Student: The target is superoxide dismutase from a Marinimicrobia bacterium.

Target sequence: MKKIIPIFLFTFTLNYLFAHCQVPCGIYDDAARIVTIHEDIQTIRKSITKINELSDGETSAQSMNQLVRWVNTKEEHAQHIQDIILNYFLAQRIKPKEKGETEFENYVSLTTTCQKIIFHAMKSKQNTDLTQIDLLKRQINMLTDIYFDDHGKQYLKDLMNR

Starting minibinder: GQEEYDAALEEVLRSDPQATEETKARFRAMYAEFGPEDQRFAYEFYQAAVAQGAPLDSKDFFTVVGRRARRRQ

Co-folded model of the target and the binder:
Amino acid sequence: MKKIIPIFLFTFTLNYLFAHCQVPCGIYDDAARIVTIHEDIQTIRKSITKINELSDGETSAQSMNQLVRWVNTKEEHAQHIQDIILNYFLAQRIKPKEKGETEFENYVSLTTTCQKIIFHAMKSKQNTDLTQIDLLKRQINMLTDIYFDDHGKQYLKDLMNR
Amino acid sequence: GQEEYDAALEEVLRSDPQATEETKARFRAMYAEFGPEDQRFAYEFYQAAVAQGAPLDSKDFFTVVGRRARRRQ
């Protein structure tokens, strides 16, 4: 007579273990993405500073090589912000709401803010003006204010102040 | 020299699929106002990008070289 109970208990236990994350999967993952975006913004800011310094300096093979690398670094990090907003927040975290639902206005504010982030990240690829990076940072801060509750905002603050 | 500088400009413009003919005309007009030192800077910048296998689109190229040229006017 085969004992079916051990197989059932093993399958149930395995599902239970996979459901238990060491870190809660929602808010900590969301906060980690925002920290990464702020790091990208700092890298873009540094890239703009370096691009402007190198383009104002002498025209040497080494300075031109570094200039190309900083331009590509700016492009890559601006693209990475767009990828996080598109593939993580818009695609996975912000759920569609219909007009008349309680959270409809919050959903509209979140999606509108995400679109503005993507737009200002595109603008940061297209210029070397530090003012554009400040505009981008303001939209990230607005996303944070709309998306996180008080606990999440405090957790994010603690991560960024480390 | 000038022949090499002009050839690099045309390659930057030719290789950008997002640039309209109106945009290319604006970039050529801007480039024509550059002094020889700024055209040499643009050439060396382009050559460095080619050498790294990291081509720049025309907007990135003219953001950098255009800013430098305006600063020196």

All structures and binding outcomes here are computed predictions, not measurements. How does the first candidate, with E44L, D57S and K59Q, fare?

Tutor: It is a better predicted binder and becomes the running best. In helix 3, Leu44 touches target Thr59 and Met64, as the glutamate did. Loop residue Ser57 removes a negative charge near target Glu75, plausibly easing repulsion. In helix 4, Gln59 hydrogen-bonds to the backbone of target Gln126, a residue the lysine only grazed. No single change can take the credit.

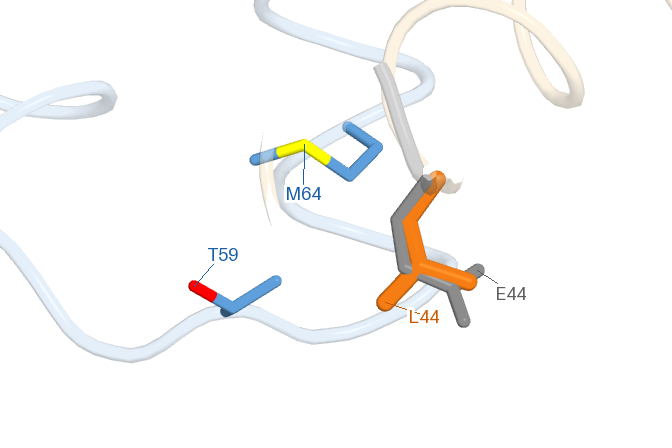
E44L beside target Thr59 and Met64, with the old side chain gray, the new one orange and target residues blue. Here and below, any dashes link polar atoms that lie close in one sampled model; the text counts only contacts that most of the models share.

Student: What about Q2E, Y31W and L44M?

Tutor: Predicted binding is essentially unchanged, so the running best stays. Binder positions 2 and 31, in helices 1 and 2, make no lasting target contact before or after. Met44 keeps the leucine's partners and also reaches target Ser60, without evident benefit.

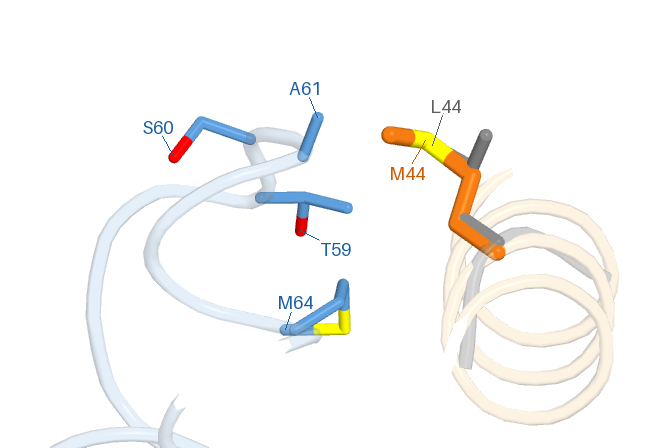
L44M with target Thr59, Ser60 and Met64.

Student: And F41I alone?

Tutor: Predicted binding is greatly reduced, and the change is dropped. Phe41, in helix 3, rests against target Ser55, Thr59, Met64 and Leu67, whereas isoleucine only brushes Thr59 and Met64. The shorter, branched side chain probably cannot fill the space the ring occupies.

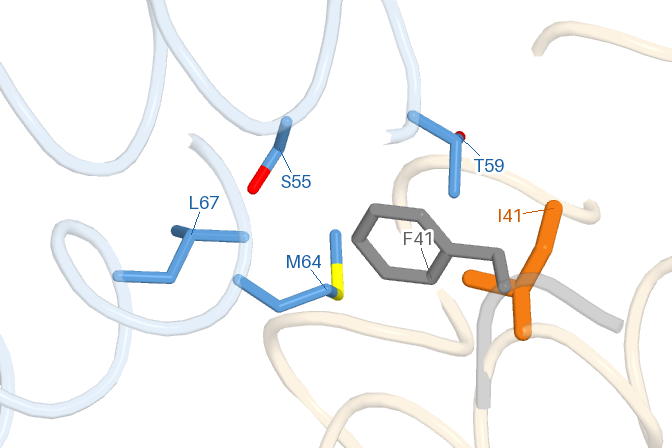
F41I among target Ser55, Thr59, Met64 and Leu67.

Student: What happens with Q52H, A54N and R67L?

Tutor: This is a much poorer predicted binder and is set aside. In helix 4, Arg67 forms a salt bridge with target Asp56 and hydrogen bonds to target Asn52 and Ser55; leucine trades these for contact with target Thr128. His52 still hydrogen-bonds to target Asn65, while Asn54 has no stable partner. Losing the arginine's polar contacts is a likely cause, though it is not isolated.

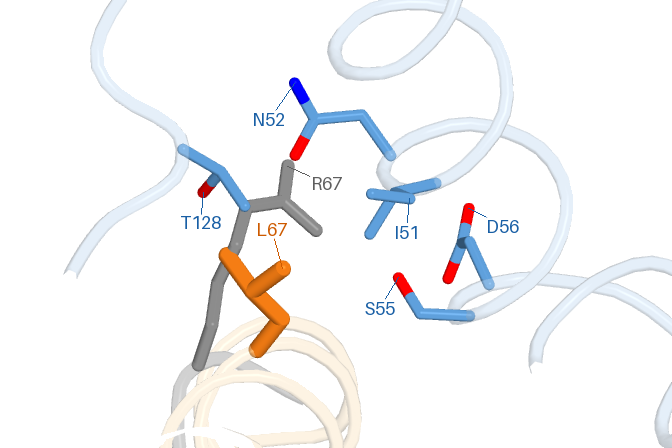
R67L with target Asn52, Ser55, Asp56 and Thr128.

Student: How about Q52Y, A54L and T63S?

Tutor: Predicted binding stays about level, and none is kept. Tyr52, in helix 3, exchanges the glutamine's hydrogen bonding to target Asn65 for a bond to target Asn72. In the loop, Leu54 lies against target Val68, Val71 and Asn72, a patch alanine hardly reaches. Ser63, however, loses the threonine's bond to the backbone of target Gln126. Gains and losses may cancel.

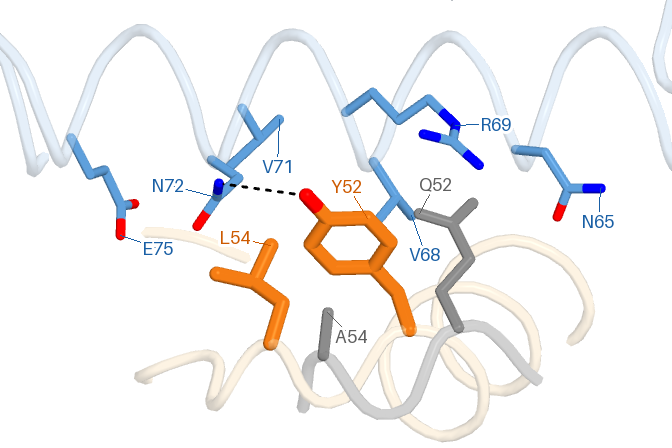
Q52Y and A54L with target Asn65, Val68, Val71 and Asn72.

Student: What do R40W and D60K do?

Tutor: They sharply reduce predicted binding and are discarded. Trp40, in helix 3, makes fuller contact with target Thr59 than arginine does. Lys60, in helix 4, replaces the aspartate's like-charge pairing with target Glu75 by a salt bridge, but leaves target Val71. Binder Gln59 also loses its bond to target Gln126. Those losses may outweigh the attractive charge pair, although the tryptophan could also be responsible.

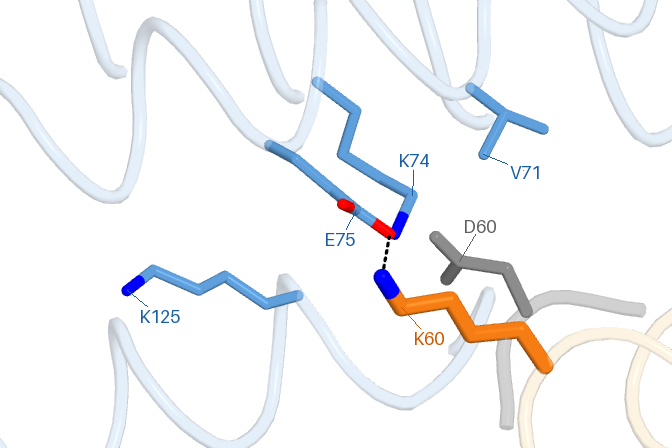
D60K near target Val71, Lys74 and Glu75.

Student: And D60E?

Tutor: There is no appreciable difference in predicted binding, so Asp60 stays. Glutamate likewise touches target Val71 and Glu75 and holds a negative charge near the latter, so the chemistry is much the same.

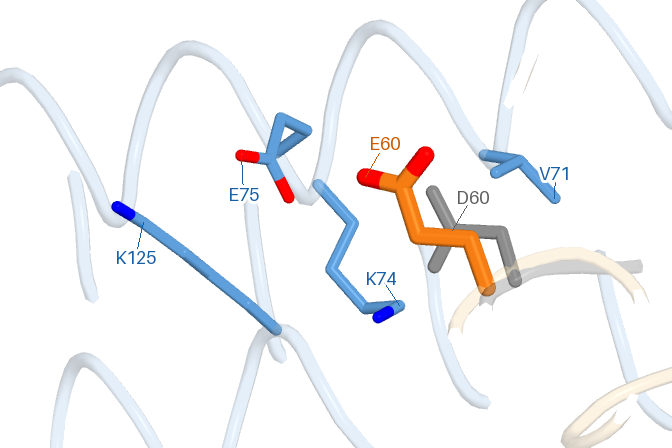
D60E near target Val71, Lys74 and Glu75.

Student: What comes of A49I, Q52S and T63S?

Tutor: The candidate is a poorer predicted binder and is not kept. In helix 3, Ile49 and Ser52 only skim target Val68, which alanine and glutamine contact well. Hydrogen bonds from binder position 52 to target Asn65, and from 63 to the backbone of target Gln126, also disappear. Any of these losses could contribute.

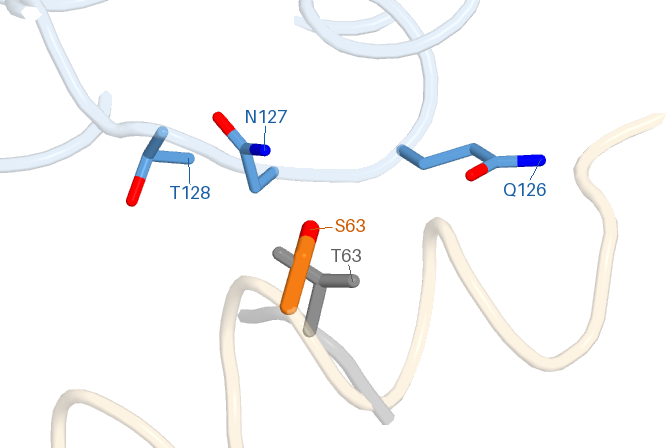
T63S beside target Gln126, Asn127 and Thr128.

Student: What about F41L with A48E?

Tutor: Predicted binding falls steeply, and both are dropped. No reliable bound arrangement emerges, so new contacts cannot explain the result. In the running best, Phe41 and Ala48 both touch target Met64; removing a ring and adding a charge beside that nonpolar side chain could each be costly.

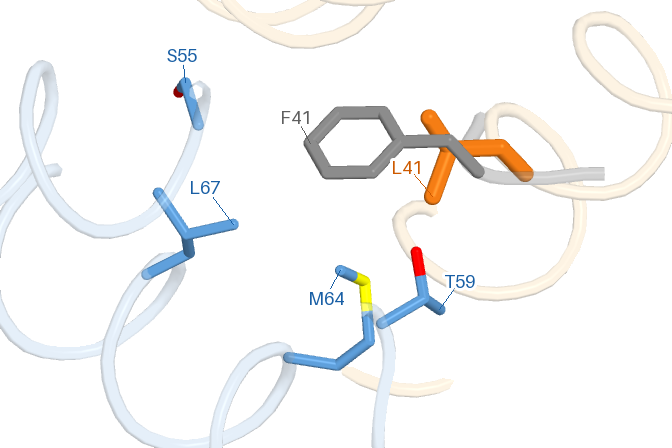
F41L with target Ser55, Thr59, Met64 and Leu67.

Student: And F45I by itself?

Tutor: It gives a much poorer predicted binder, so Phe45 remains in helix 3. The ring covers target Leu67 and Val68, while isoleucine meets target Met64 and Leu67. Binder Phe41 also loses touch with target Leu67. Contacts gained elsewhere, including a salt bridge to target Lys74, apparently cannot replace the ring's fit.

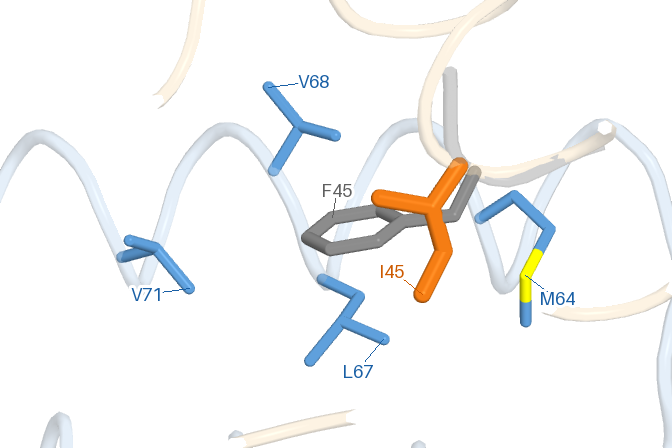
F45I with target Met64, Leu67, Val68 and Val71.

Student: How does D60L do?

Tutor: Predicted binding is improved, making this the running best. Leu60 keeps the contact with target Val71, reaches target Gln126 and Asn127, and forms a backbone-to-backbone hydrogen bond with that glutamine. The like charge near target Glu75 is gone. A nonpolar side chain seems to suit this spot, even though some contacts vanish, including binder Gln59's hydrogen bond.

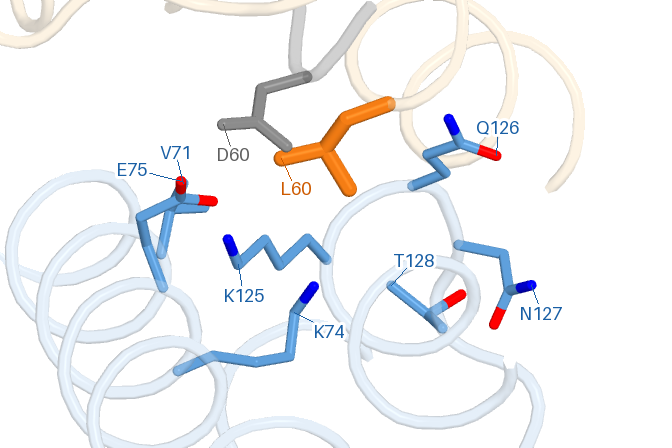
D60L with target Val71, Glu75, Gln126 and Asn127.

Student: What does F45V do on that background?

Tutor: It reduces predicted binding and is not adopted. Phe45 now spans target Leu67, Val68 and Val71, but valine reaches only target Met64. Like isoleucine, it is hydrophobic yet probably too small to cover this patch.

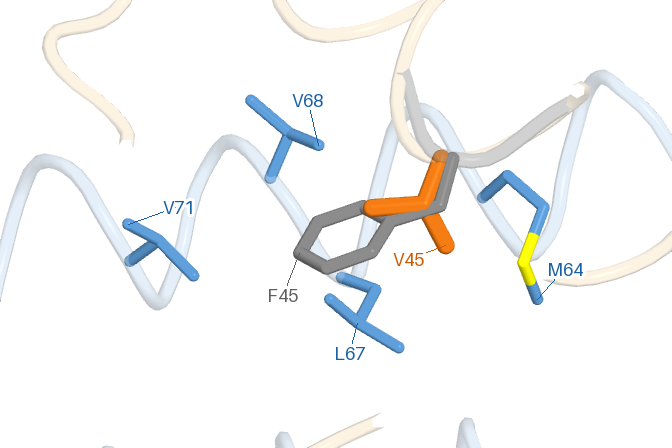
F45V with target Met64, Leu67, Val68 and Val71.

Student: And L44M with Q52N?

Tutor: The candidate is a comparable predicted binder, so the running best stands. Met44 keeps target Thr59 and swaps target Met64 for Ser60. Binder Asn52 still touches target Val68 and bonds to target Asn65, though no longer through that residue's backbone. The shorter amide appears to do a similar job.

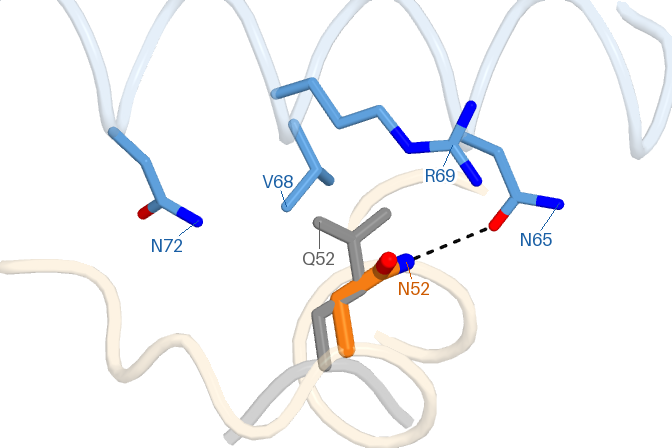
Q52N with target Asn65, Val68, Arg69 and Asn72.

Student: What about A54V and R68H?

Tutor: Together they make a better predicted binder, the new running best. In the loop, Val54 settles against target Val68 and Asn72, which alanine only grazes. In helix 4, His68 keeps the arginine's hydrogen bond to the backbone of target Ser55 but loses the one to target Thr59. Binder Val64 regains target Leu67, while binder Arg71 loses its salt bridge to target Asp56. Closer nonpolar contact may explain the gain, but neither change is tested alone.

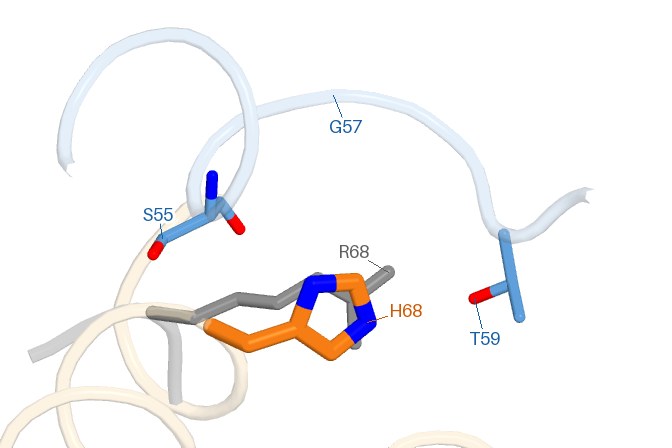
R68H beside target Ser55, Gly57 and Thr59.

Student: What if L44E restores the starting glutamate?

Tutor: Predicted binding is about the same, and Leu44 stays. Leucine here touches target Met64; glutamate touches both that and target Thr59. The position seems tolerant, which suggests the first candidate's gain owes more to its other changes.

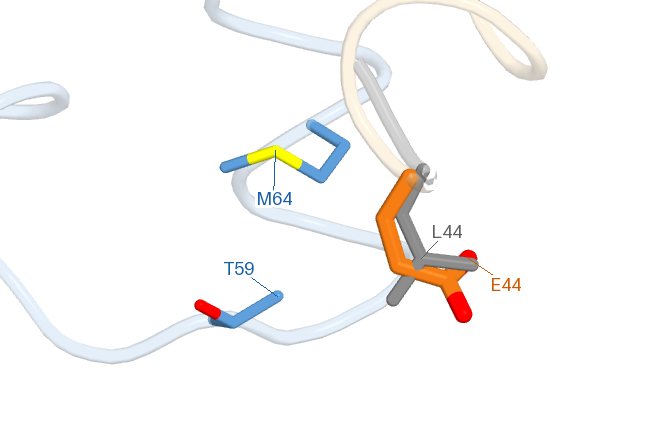
L44E beside target Thr59 and Met64.

Student: How do L44Y and F45L fare?

Tutor: Predicted binding is reduced, so neither is carried forward. Tyr44 adds target Thr59 and Ser60 to the Met64 contact, but Leu45 abandons target Leu67, Val68 and Val71 for Met64. Given the other results at binder position 45, the missing phenylalanine is the likelier cause.

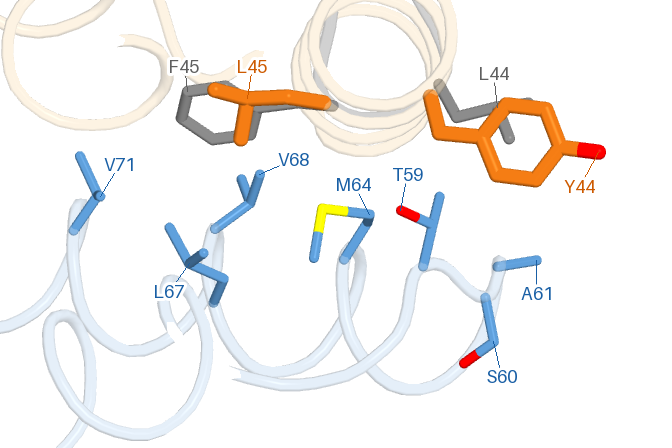
F45L and L44Y with target Thr59, Met64, Leu67, Val68 and Val71.

Student: And V54T?

Tutor: It leaves predicted binding practically unchanged, and Val54 is retained. Threonine has a similar branched shape, keeps the contacts with target Val68 and Asn72, and adds a hydrogen bond to the latter. That bond may only repay the cost of taking the hydroxyl out of water.

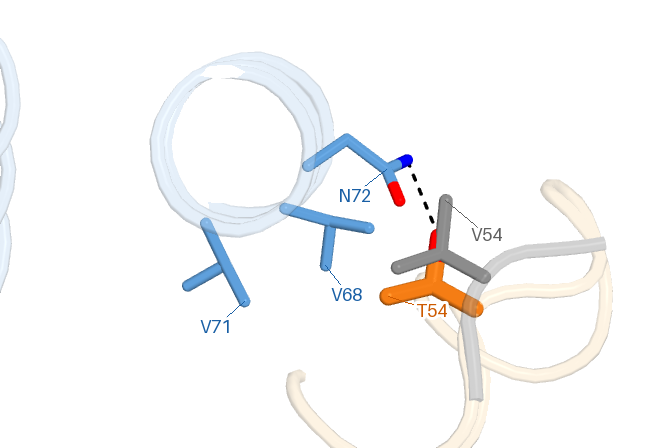
V54T with target Val68, Val71 and Asn72.

Student: What happens with L44Q and R67E?

Tutor: The result is a far poorer predicted binder, which is dropped. Gln44 touches target Met64 just as leucine does. Glu67 loses the arginine's contacts with target Asn52, Ser55 and Asp56, including the salt bridge. Reversing the charge facing that aspartate is the probable cause.

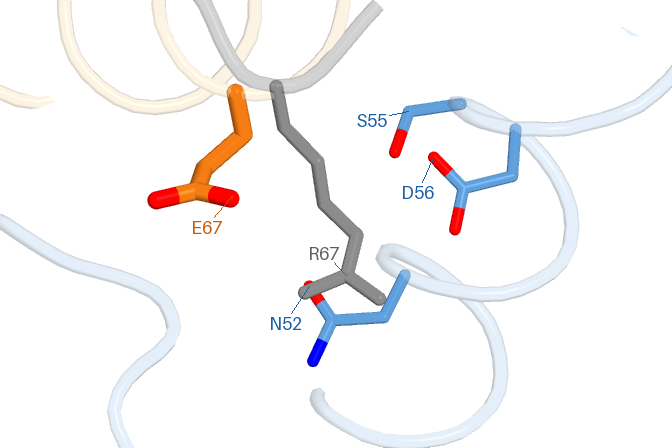
R67E with target Asn52, Ser55 and Asp56.

Student: Which design is best overall?

Tutor: The one carrying E44L, A54V, D57S, K59Q, D60L and R68H. It is a far better predicted binder than the start, and its interface is modelled with confidence.

Final sequence: GQEEYDAALEEVLRSDPQATEETKARFRAMYAEFGPEDQRFAYLFYQAAVAQGVPLSSQLFFTVVGRHARRRQ

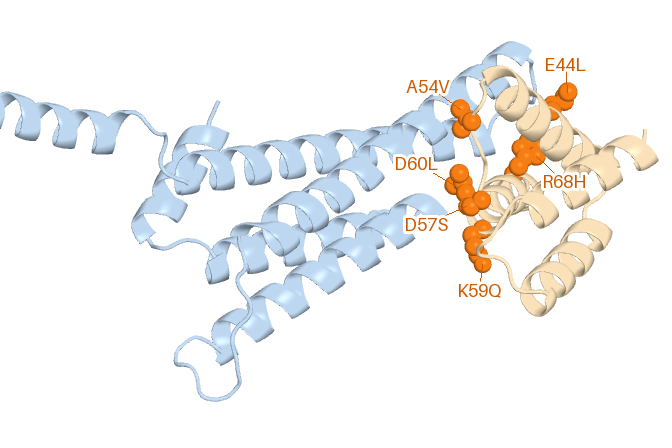
The final complex, with the target pale blue, the binder pale orange and side chains that differ from the start as orange spheres.

Student: So what does this target want from a binder?

Tutor: The predictions favor phenylalanine at binder positions 41 and 45, the first against target Thr59 and Met64, the second across target Leu67, Val68 and Val71. They also favor leucine at 60, between target Val71 and Gln126. Arginine at 67, paired with target Asp56, and a small branched residue at 54, against target Val68 and Asn72, look useful too, though that evidence rests on combined changes.

Binder position 52 appears to suit a side chain able to hydrogen-bond to target Asn65 or Asn72, while 44 accepts leucine, methionine or glutamate. The predictions argue against smaller aliphatic residues at 41 or 45, against giving up Arg67, and probably against acidic residues near target Glu75. An added hydrogen bond or salt bridge does not by itself promise better predicted binding.